# Nanobody designs against a putative MYB transcription factor

The target was a putative MYB transcription factor family protein from Spermatophyta.

Target sequence: MVRPPCCDRLNVKRGLWTAEEDAKMLAHVSKHGTGNWTAVPKKAGLQRCGKSCRLRWTNYLRPDLKHDSFTPKKRK

Starting nanobody, numbered sequentially rather than by an antibody scheme: QVQLQESGGGLVQPGGSLRLSCAASGRIDGVAFYSWFRQAPGKEREFVAVALWDSDRAFYADSVQGRFTVSRDDAKNTVYLQMNSLKPEDTAVYYCAITKRYSDDRLISYWGQGTQVTVSA

Folding the sequences together gives this model.
Amino acid sequence: MVRPPCCDRLNVKRGLWTAEEDAKMLAHVSKHGTGNWTAVPKKAGLQRCGKSCRLRWTNYLRPDLKHDSFTPKKRK
Amino acid sequence: QVQLQESGGGLVQPGGSLRLSCAASGRIDGVAFYSWFRQAPGKEREFVAVALWDSDRAFYADSVQGRFTVSRDDAKNTVYLQMNSLKPEDTAVYYCAITKRYSDDRLISYWGQGTQVTVSA
Repeated sequence: MVRPPCCDRLNVKRGLWTAEEDAKMLAHVSKHGTGNWTAVPKKAGLQRCGKSCRLRWTNYLRPDLKHDSFTPKKRK
Repeated sequence: QVQLQESGGGLVQPGGSLRLSCAASGRIDGVAFYSWFRQAPGKEREFVAVALWDSDRAFYADSVQGRFTVSRDDAKNTVYLQMNSLKPEDTAVYYCAITKRYSDDRLISYWGQGTQVTVSA
């Protein structure tokens, strides 16, 4: 997916998220909640923009996301 | 794909310790990280800890930092949560999860059935 230009600031990483970045997100949300996505990169120690952090949490990391037998997600 | 079986829960007094086990079976290739969550009655499931599969890095909720430790025994395909200095507030059903990478950076998580930990005052 092409990221929006607002994630093109200096020192903002692009591309695939790593397991360490995902783990930092899980720990951050536990401590601070899901408010104020703009502050997340600094507080979580991530080189991502706030929009990228929000999308990663919302689409992949939330603990209430479950494998759905009707989804096209692959099992391998 | 991955089946998880938790054990080690029980009743313990405040200040006590427990070690939870989570035995994994099935295909464990491509695992990105493993984690522990807990859920008290009437509350949402809460993050406890996460550890990277391919390194020694682990991260903890503030409420358990310094008291809980995650570890893994590769020979047994088992992950652990060592819980020390337990408090009544730690009372919950504890769940382990293993999260695999299955495409570019897409994730799928497998969850255990949970094990009850009760810390009675």

All structures and outcomes here were predicted by computer, and none was measured experimentally.

## F33->I/I108->L

In the starting nanobody, the first parent sequence, F33 of CDR1 packed against target D22 and L26, and I108 of CDR3 against target H67. The mutant replacing both ranked worse and was set aside. It could not be placed reliably on the target; both changes preserved hydrophobicity, so shape may have mattered.

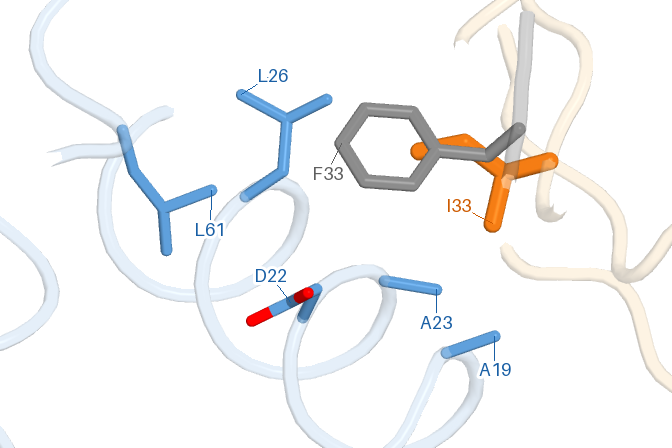
F33->I near target D22 and L26, with the old side chain gray, the new one orange and target residues blue. Throughout, dashed lines are the polar contacts of just the one model drawn; a bond that most other predictions lack is treated as absent in the text.

## F59->G/D104->K/I108->P

F59 in CDR2 covered target A23, K24 and A27, while CDR3 residues D104 and I108 touched target L16 and H67, respectively. This mutant was a poorer predicted binder, with an uncertain pose. Ring removal, charge reversal or proline's backbone constraint could each have contributed.

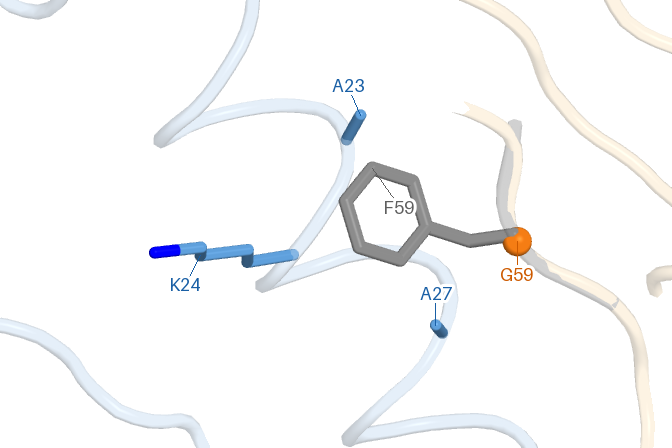
F59->G overlaid on the parent pose, beside target A23, K24 and A27.

## A32->S/L52->E/R106->G

A32 (CDR1) grazed target A19, L52 (CDR2) packed on target A19 and E20, and R106 (CDR3) lay against target Y60. Weaker binding was expected of the mutant. No dependable complex emerged, but E52 might have been repelled by target E20.

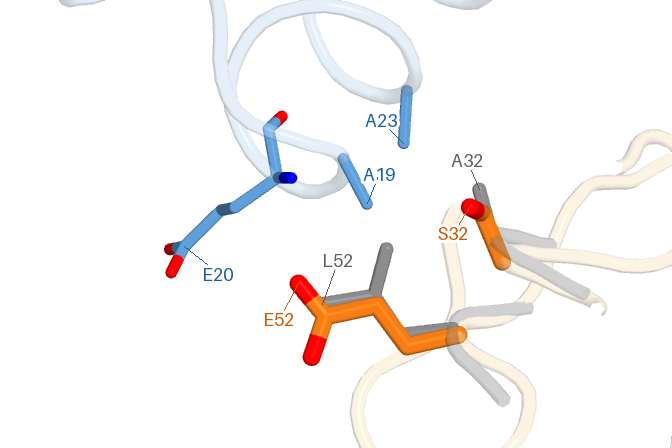
L52->E and A32->S overlaid on the parent pose, near target A19 and E20.

## F33->G/Y102->E

These changes removed the rings resting on target D22 and L26 (F33) and target K73 and K74 (Y102, CDR3). The mutant ranked far worse, without a settled binding mode. Glutamate could complement those lysines, but any benefit was probably outweighed by lost packing.

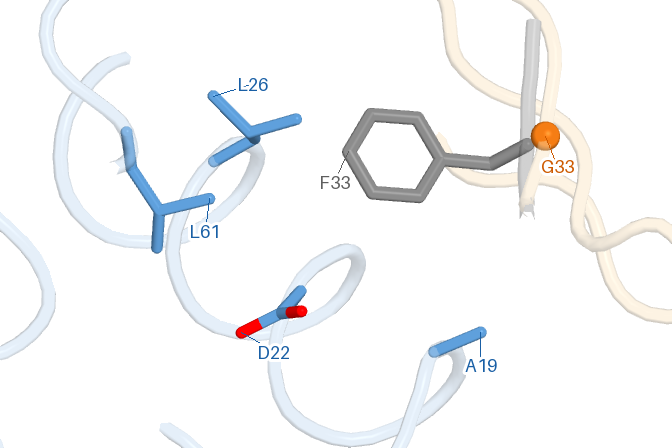
F33->G overlaid on the parent pose, near target D22 and L26.

## R101->S/Y102->K/D105->L

In CDR3, R101 and D105 hydrogen-bonded to the backbone of target W17, and Y102 met target K73 and K74. D105 also touched target L16 and held target R56 through a salt bridge and a backbone hydrogen bond. The mutant was a poorer predicted binder, and its placement was unclear. Lost polar bonds or a lysine facing lysines may have hurt.

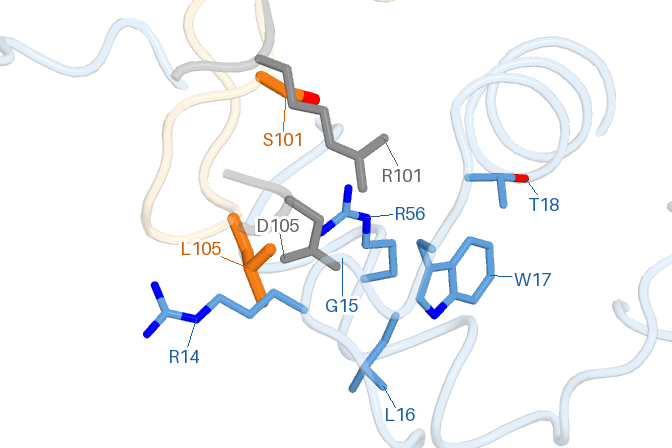
D105->L and R101->S near target L16, W17 and R56.

## F33->H/D105->R

F33 sat on target D22 and L26, and D105 engaged target L16, W17 and R56. Changing both gave a mutant expected to bind more weakly. With no trustworthy pose, repulsion between R105 and target R56 was only a possibility, as was a poor fit of polar histidine.

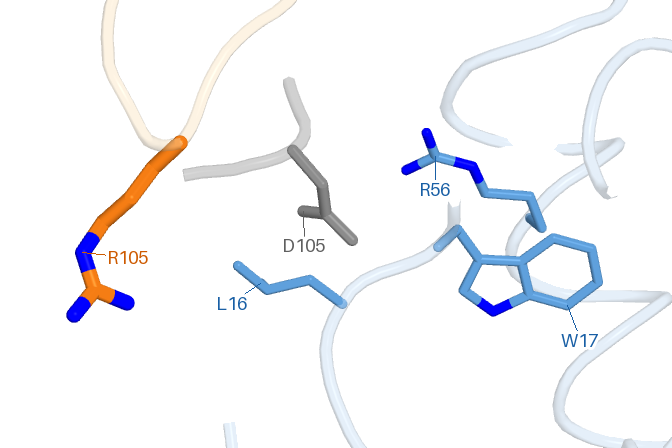
D105->R overlaid on the parent pose, beside target L16, W17 and R56.

## R27->H/F33->I/I108->M

Binder R27 (CDR1) had no lasting target contact; F33 touched target D22 and L26, and I108 target H67. This mutant ranked worse and lacked a reliable pose. Both mutants containing I33 had now fallen behind, although neither isolated it.

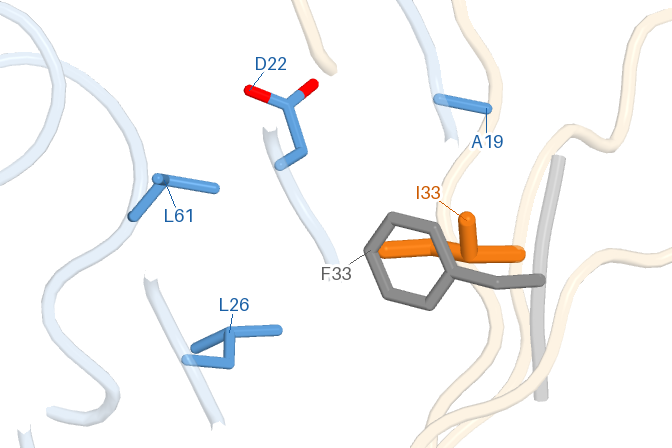
F33->I near target A19, D22 and L26.

## F59->G/Y110->N

F59 spanned target A23, K24 and A27, whereas Y110 in CDR3 made no persistent contact. The result was a poorer predicted binder whose position was unresolved. Glycine probably left that helical surface uncovered, though N110 could have disturbed the loop.

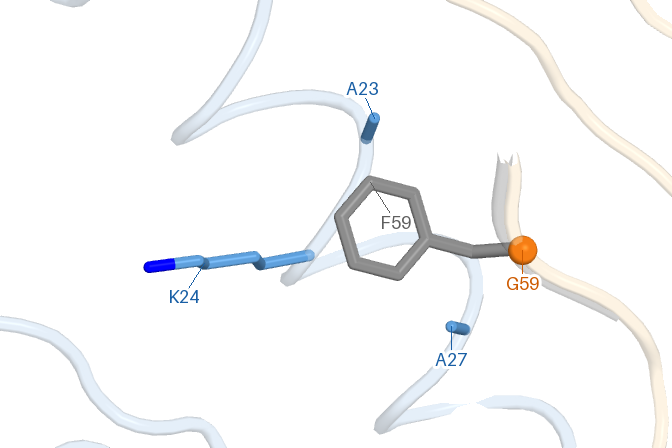
F59->G overlaid on the parent pose, facing target A23, K24 and A27.

## V50->I/R106->M

V50 in CDR2 nestled against target A23 and L26, and R106 against target Y60. The mutant was expected to be a weaker binder. Its pose was doubtful, so crowding by isoleucine's extra carbon remained a guess.

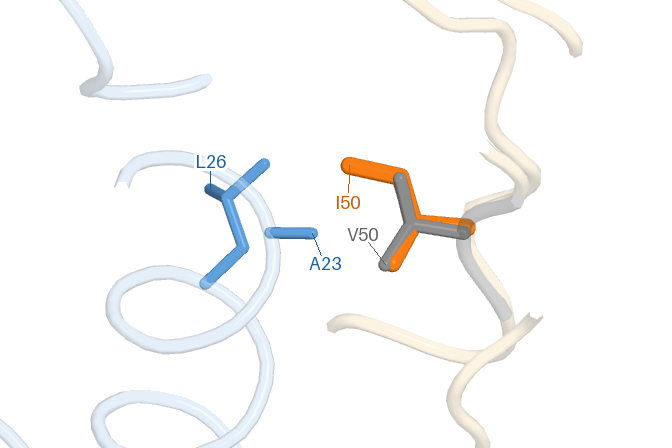
V50->I beside target A23 and L26.

## Y102->D/D104->N

Y102 leaned on target K73 and K74, and D104 on target L16. This pair of changes ranked worse, with no convincing placement. An acid at 102 again brought no net gain, perhaps because it could not replace the ring's packing.

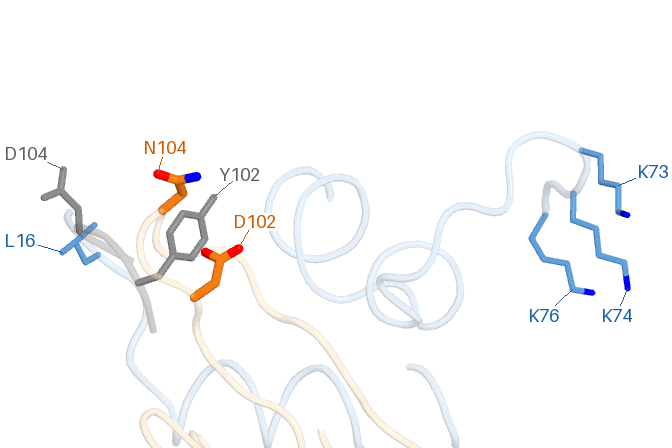
Y102->D and D104->N near target L16, K73 and K74.

## F33->G/L52->Y/R106->A

F33 contacted target D22 and L26, L52 target A19 and E20, and R106 target Y60. Their replacement produced a much poorer predicted binder with no well-defined complex. Both G33 mutants had dropped sharply, suggesting that this position needed a side chain.

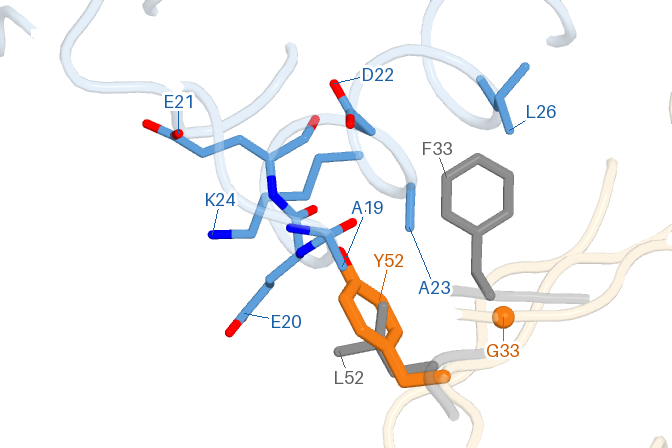
L52->Y and F33->G overlaid on the parent pose, near target A19, E20, D22 and L26.

## R27->T/F59->M/L107->F

Binder R27 made no steady contact, F59 covered target A23, K24 and A27, and L107 in CDR3 packed on target R56 and Y60. The mutant ranked worse and could not be positioned with confidence. Methionine may have covered the helix less well, or F107 may have been too bulky.

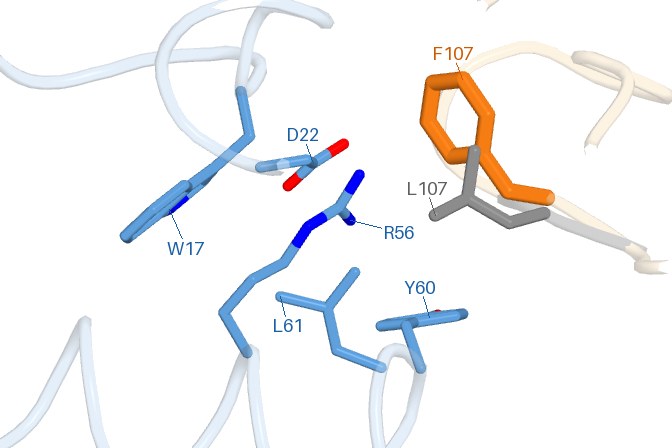
L107->F overlaid on the parent pose, near target R56 and Y60.

## R106->L/Y110->I

R106 rested on target Y60, while Y110 had no regular partner. The mutant was expected to be a weaker binder. Its binding mode was uncertain, leaving no contacts to explain the decline.

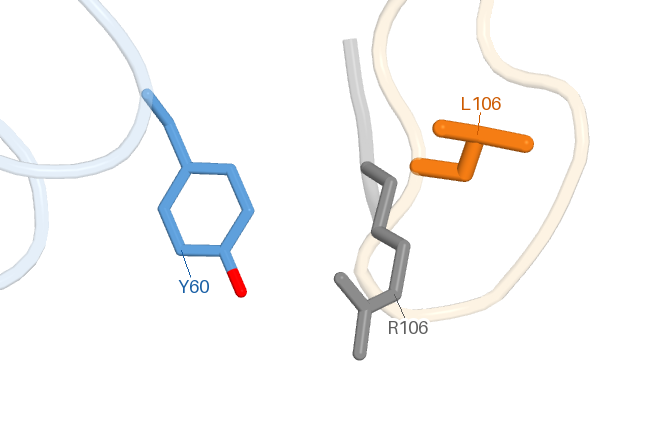
R106->L beside target Y60.

## V50->E/D105->V

V50 packed on target A23 and L26, and D105 interacted with target L16, W17 and R56. This mutant ranked far worse, with no credible pose. A charge against a nonpolar patch was a plausible cost, as was a branched valine within CDR3.

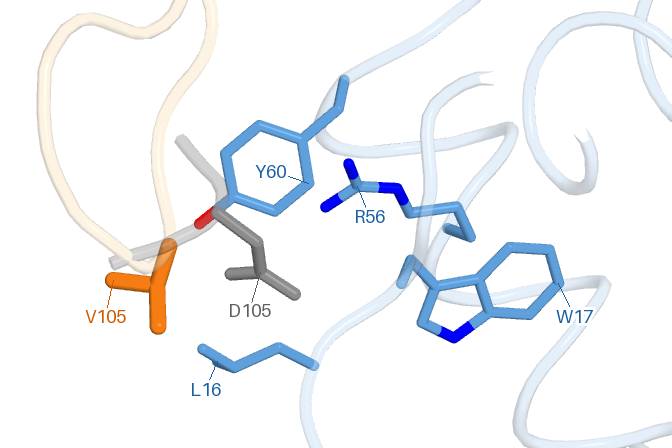
D105->V overlaid on the parent pose, near target L16, W17 and R56.

## R106->G/S109->Y

R106 packed against target Y60, and S109 in CDR3 had no stable contact. The mutant ranked better and became the parent sequence.

The pose shifted. Y109 hydrogen-bonded to the backbone of target L61 and packed on target L61 and P63, while G106 only brushed target Y60. D105 gained packing on target Y60, and L107 on target L61. However, D105 lost its contact with target L16, its hydrogen bond to target W17 and its salt bridge to target R56, so these were dispensable here. Tyrosine, offering both a ring and a hydroxyl, likely helped, though it was not tested alone.

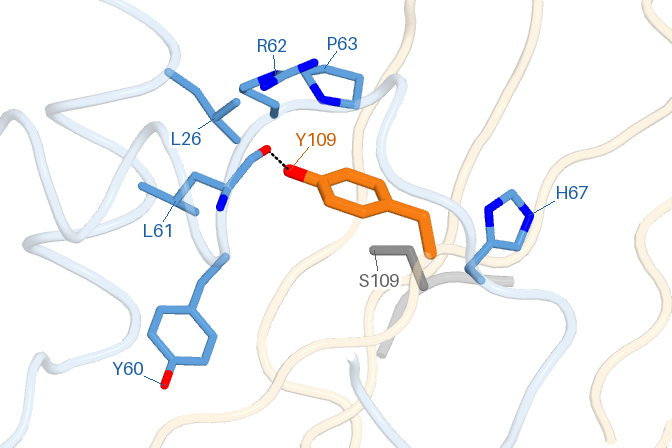
S109->Y near target L61, R62 and P63.

## F33->L/D56->G/I108->R

F33 lay on target D22 and L26, binder D56 (CDR2) had no consistent contact, and I108 touched target H67. Expected to be a stronger binder, this mutant became the next parent sequence.

L33 packed on target A19, R108 kept the contact with target H67, and G56 remained unengaged. L107 lost its packing on target L61. Leucine may have fitted the helix better than isoleucine, histidine or glycine had, but the accompanying changes differed, and the contacts did not clearly explain the gain.

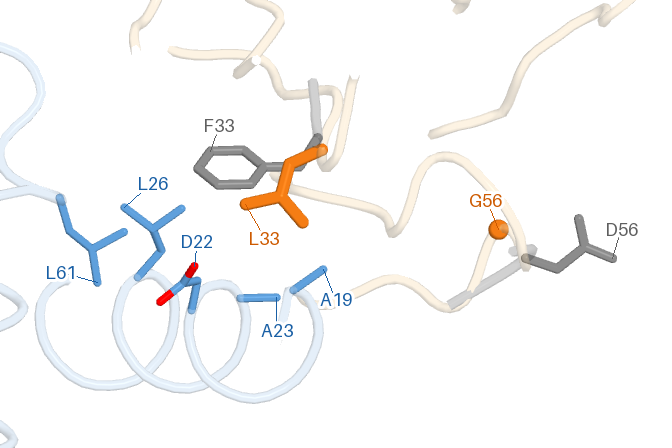
F33->L and D56->G, with target A19, D22, A23 and L26.

## A32->S/T99->L

A32 only skimmed target A19, and T99 in CDR3 made no sustained contact. The mutant was a better predicted binder, and both changes were carried forward.

S32 still grazed target A19, and L99 lightly touched target Y60 and L61. Elsewhere, L33 added packing on target D22 and A23, and Y109 on target R62. The benefit may therefore have been indirect, through better seating of neighboring residues.

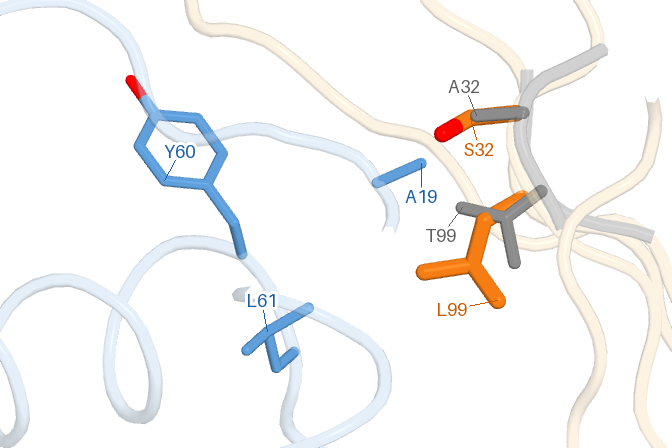
A32->S and T99->L near target A19, Y60 and L61.

## Y102->F/D104->G/L107->V

In this parent sequence, Y102 only grazed target Y60, D104 packed on target L16, and L107 made glancing contacts with target D22, R56, Y60, L61 and H67. The mutant ranked about the same and was not adopted.

F102 and V107 packed on target Y60, and G104 had no steady partner. D105 gained packing on target L16 and W17 and a hydrogen bond to the latter's backbone. R101 no longer sat near the like-charged target R56, but Y109 lost its contact with target R62. Gains and losses apparently cancelled.

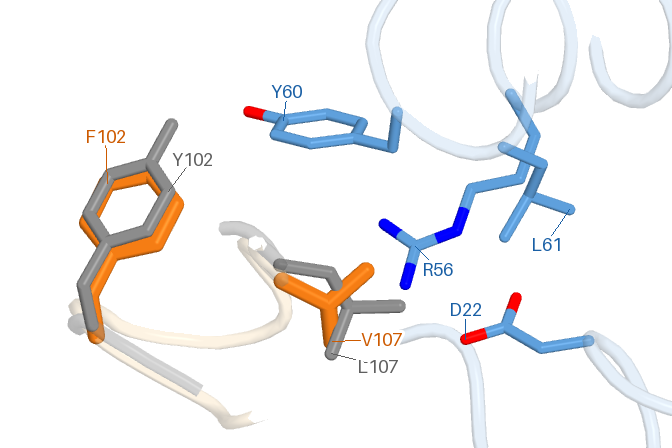
L107->V and Y102->F near target R56, Y60 and L61.

## What the predictions favored

The best design carried A32->S/F33->L/D56->G/T99->L/R106->G/I108->R/S109->Y. It ranked far better than the start, with a confidently modelled interface.

Final sequence: QVQLQESGGGLVQPGGSLRLSCAASGRIDGVSLYSWFRQAPGKEREFVAVALWDSGRAFYADSVQGRFTVSRDDAKNTVYLQMNSLKPEDTAVYYCAILKRYSDDGLRYYWGQGTQVTVSA

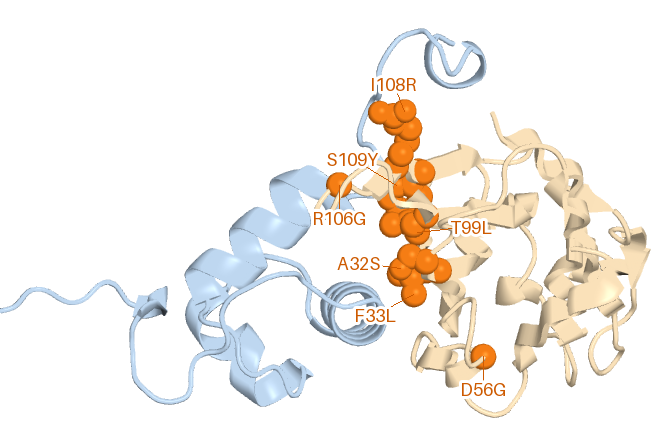
The final complex, with the target pale blue, the binder pale orange and changed side chains as orange spheres.

The predictions favored hydrophobic coverage of the target helix from A19 to K31, supplied by binder L33, V50, L52 and F59 and framework F47. Complementary charges flanked this patch: binder R57 paired with target E20, and binder D62 with target K31.

At target L61 to P63, they favored aromatic side chains: binder Y109 with its hydrogen bond, plus framework F37 and W111 on target P63. Binder R108 covered target H67 and F70, D104 touched target L16, and D105 kept a backbone hydrogen bond to target R56. Binder position 106 needed no side chain when accompanied by Y109. The framework contacts and binder R57 were never varied.

The predictions argued against glycine at binder 33 or 59, acids at binder 50 or 52, and leucine, valine or arginine at binder 105. Each appeared only alongside other changes, so these cautions remained inferences.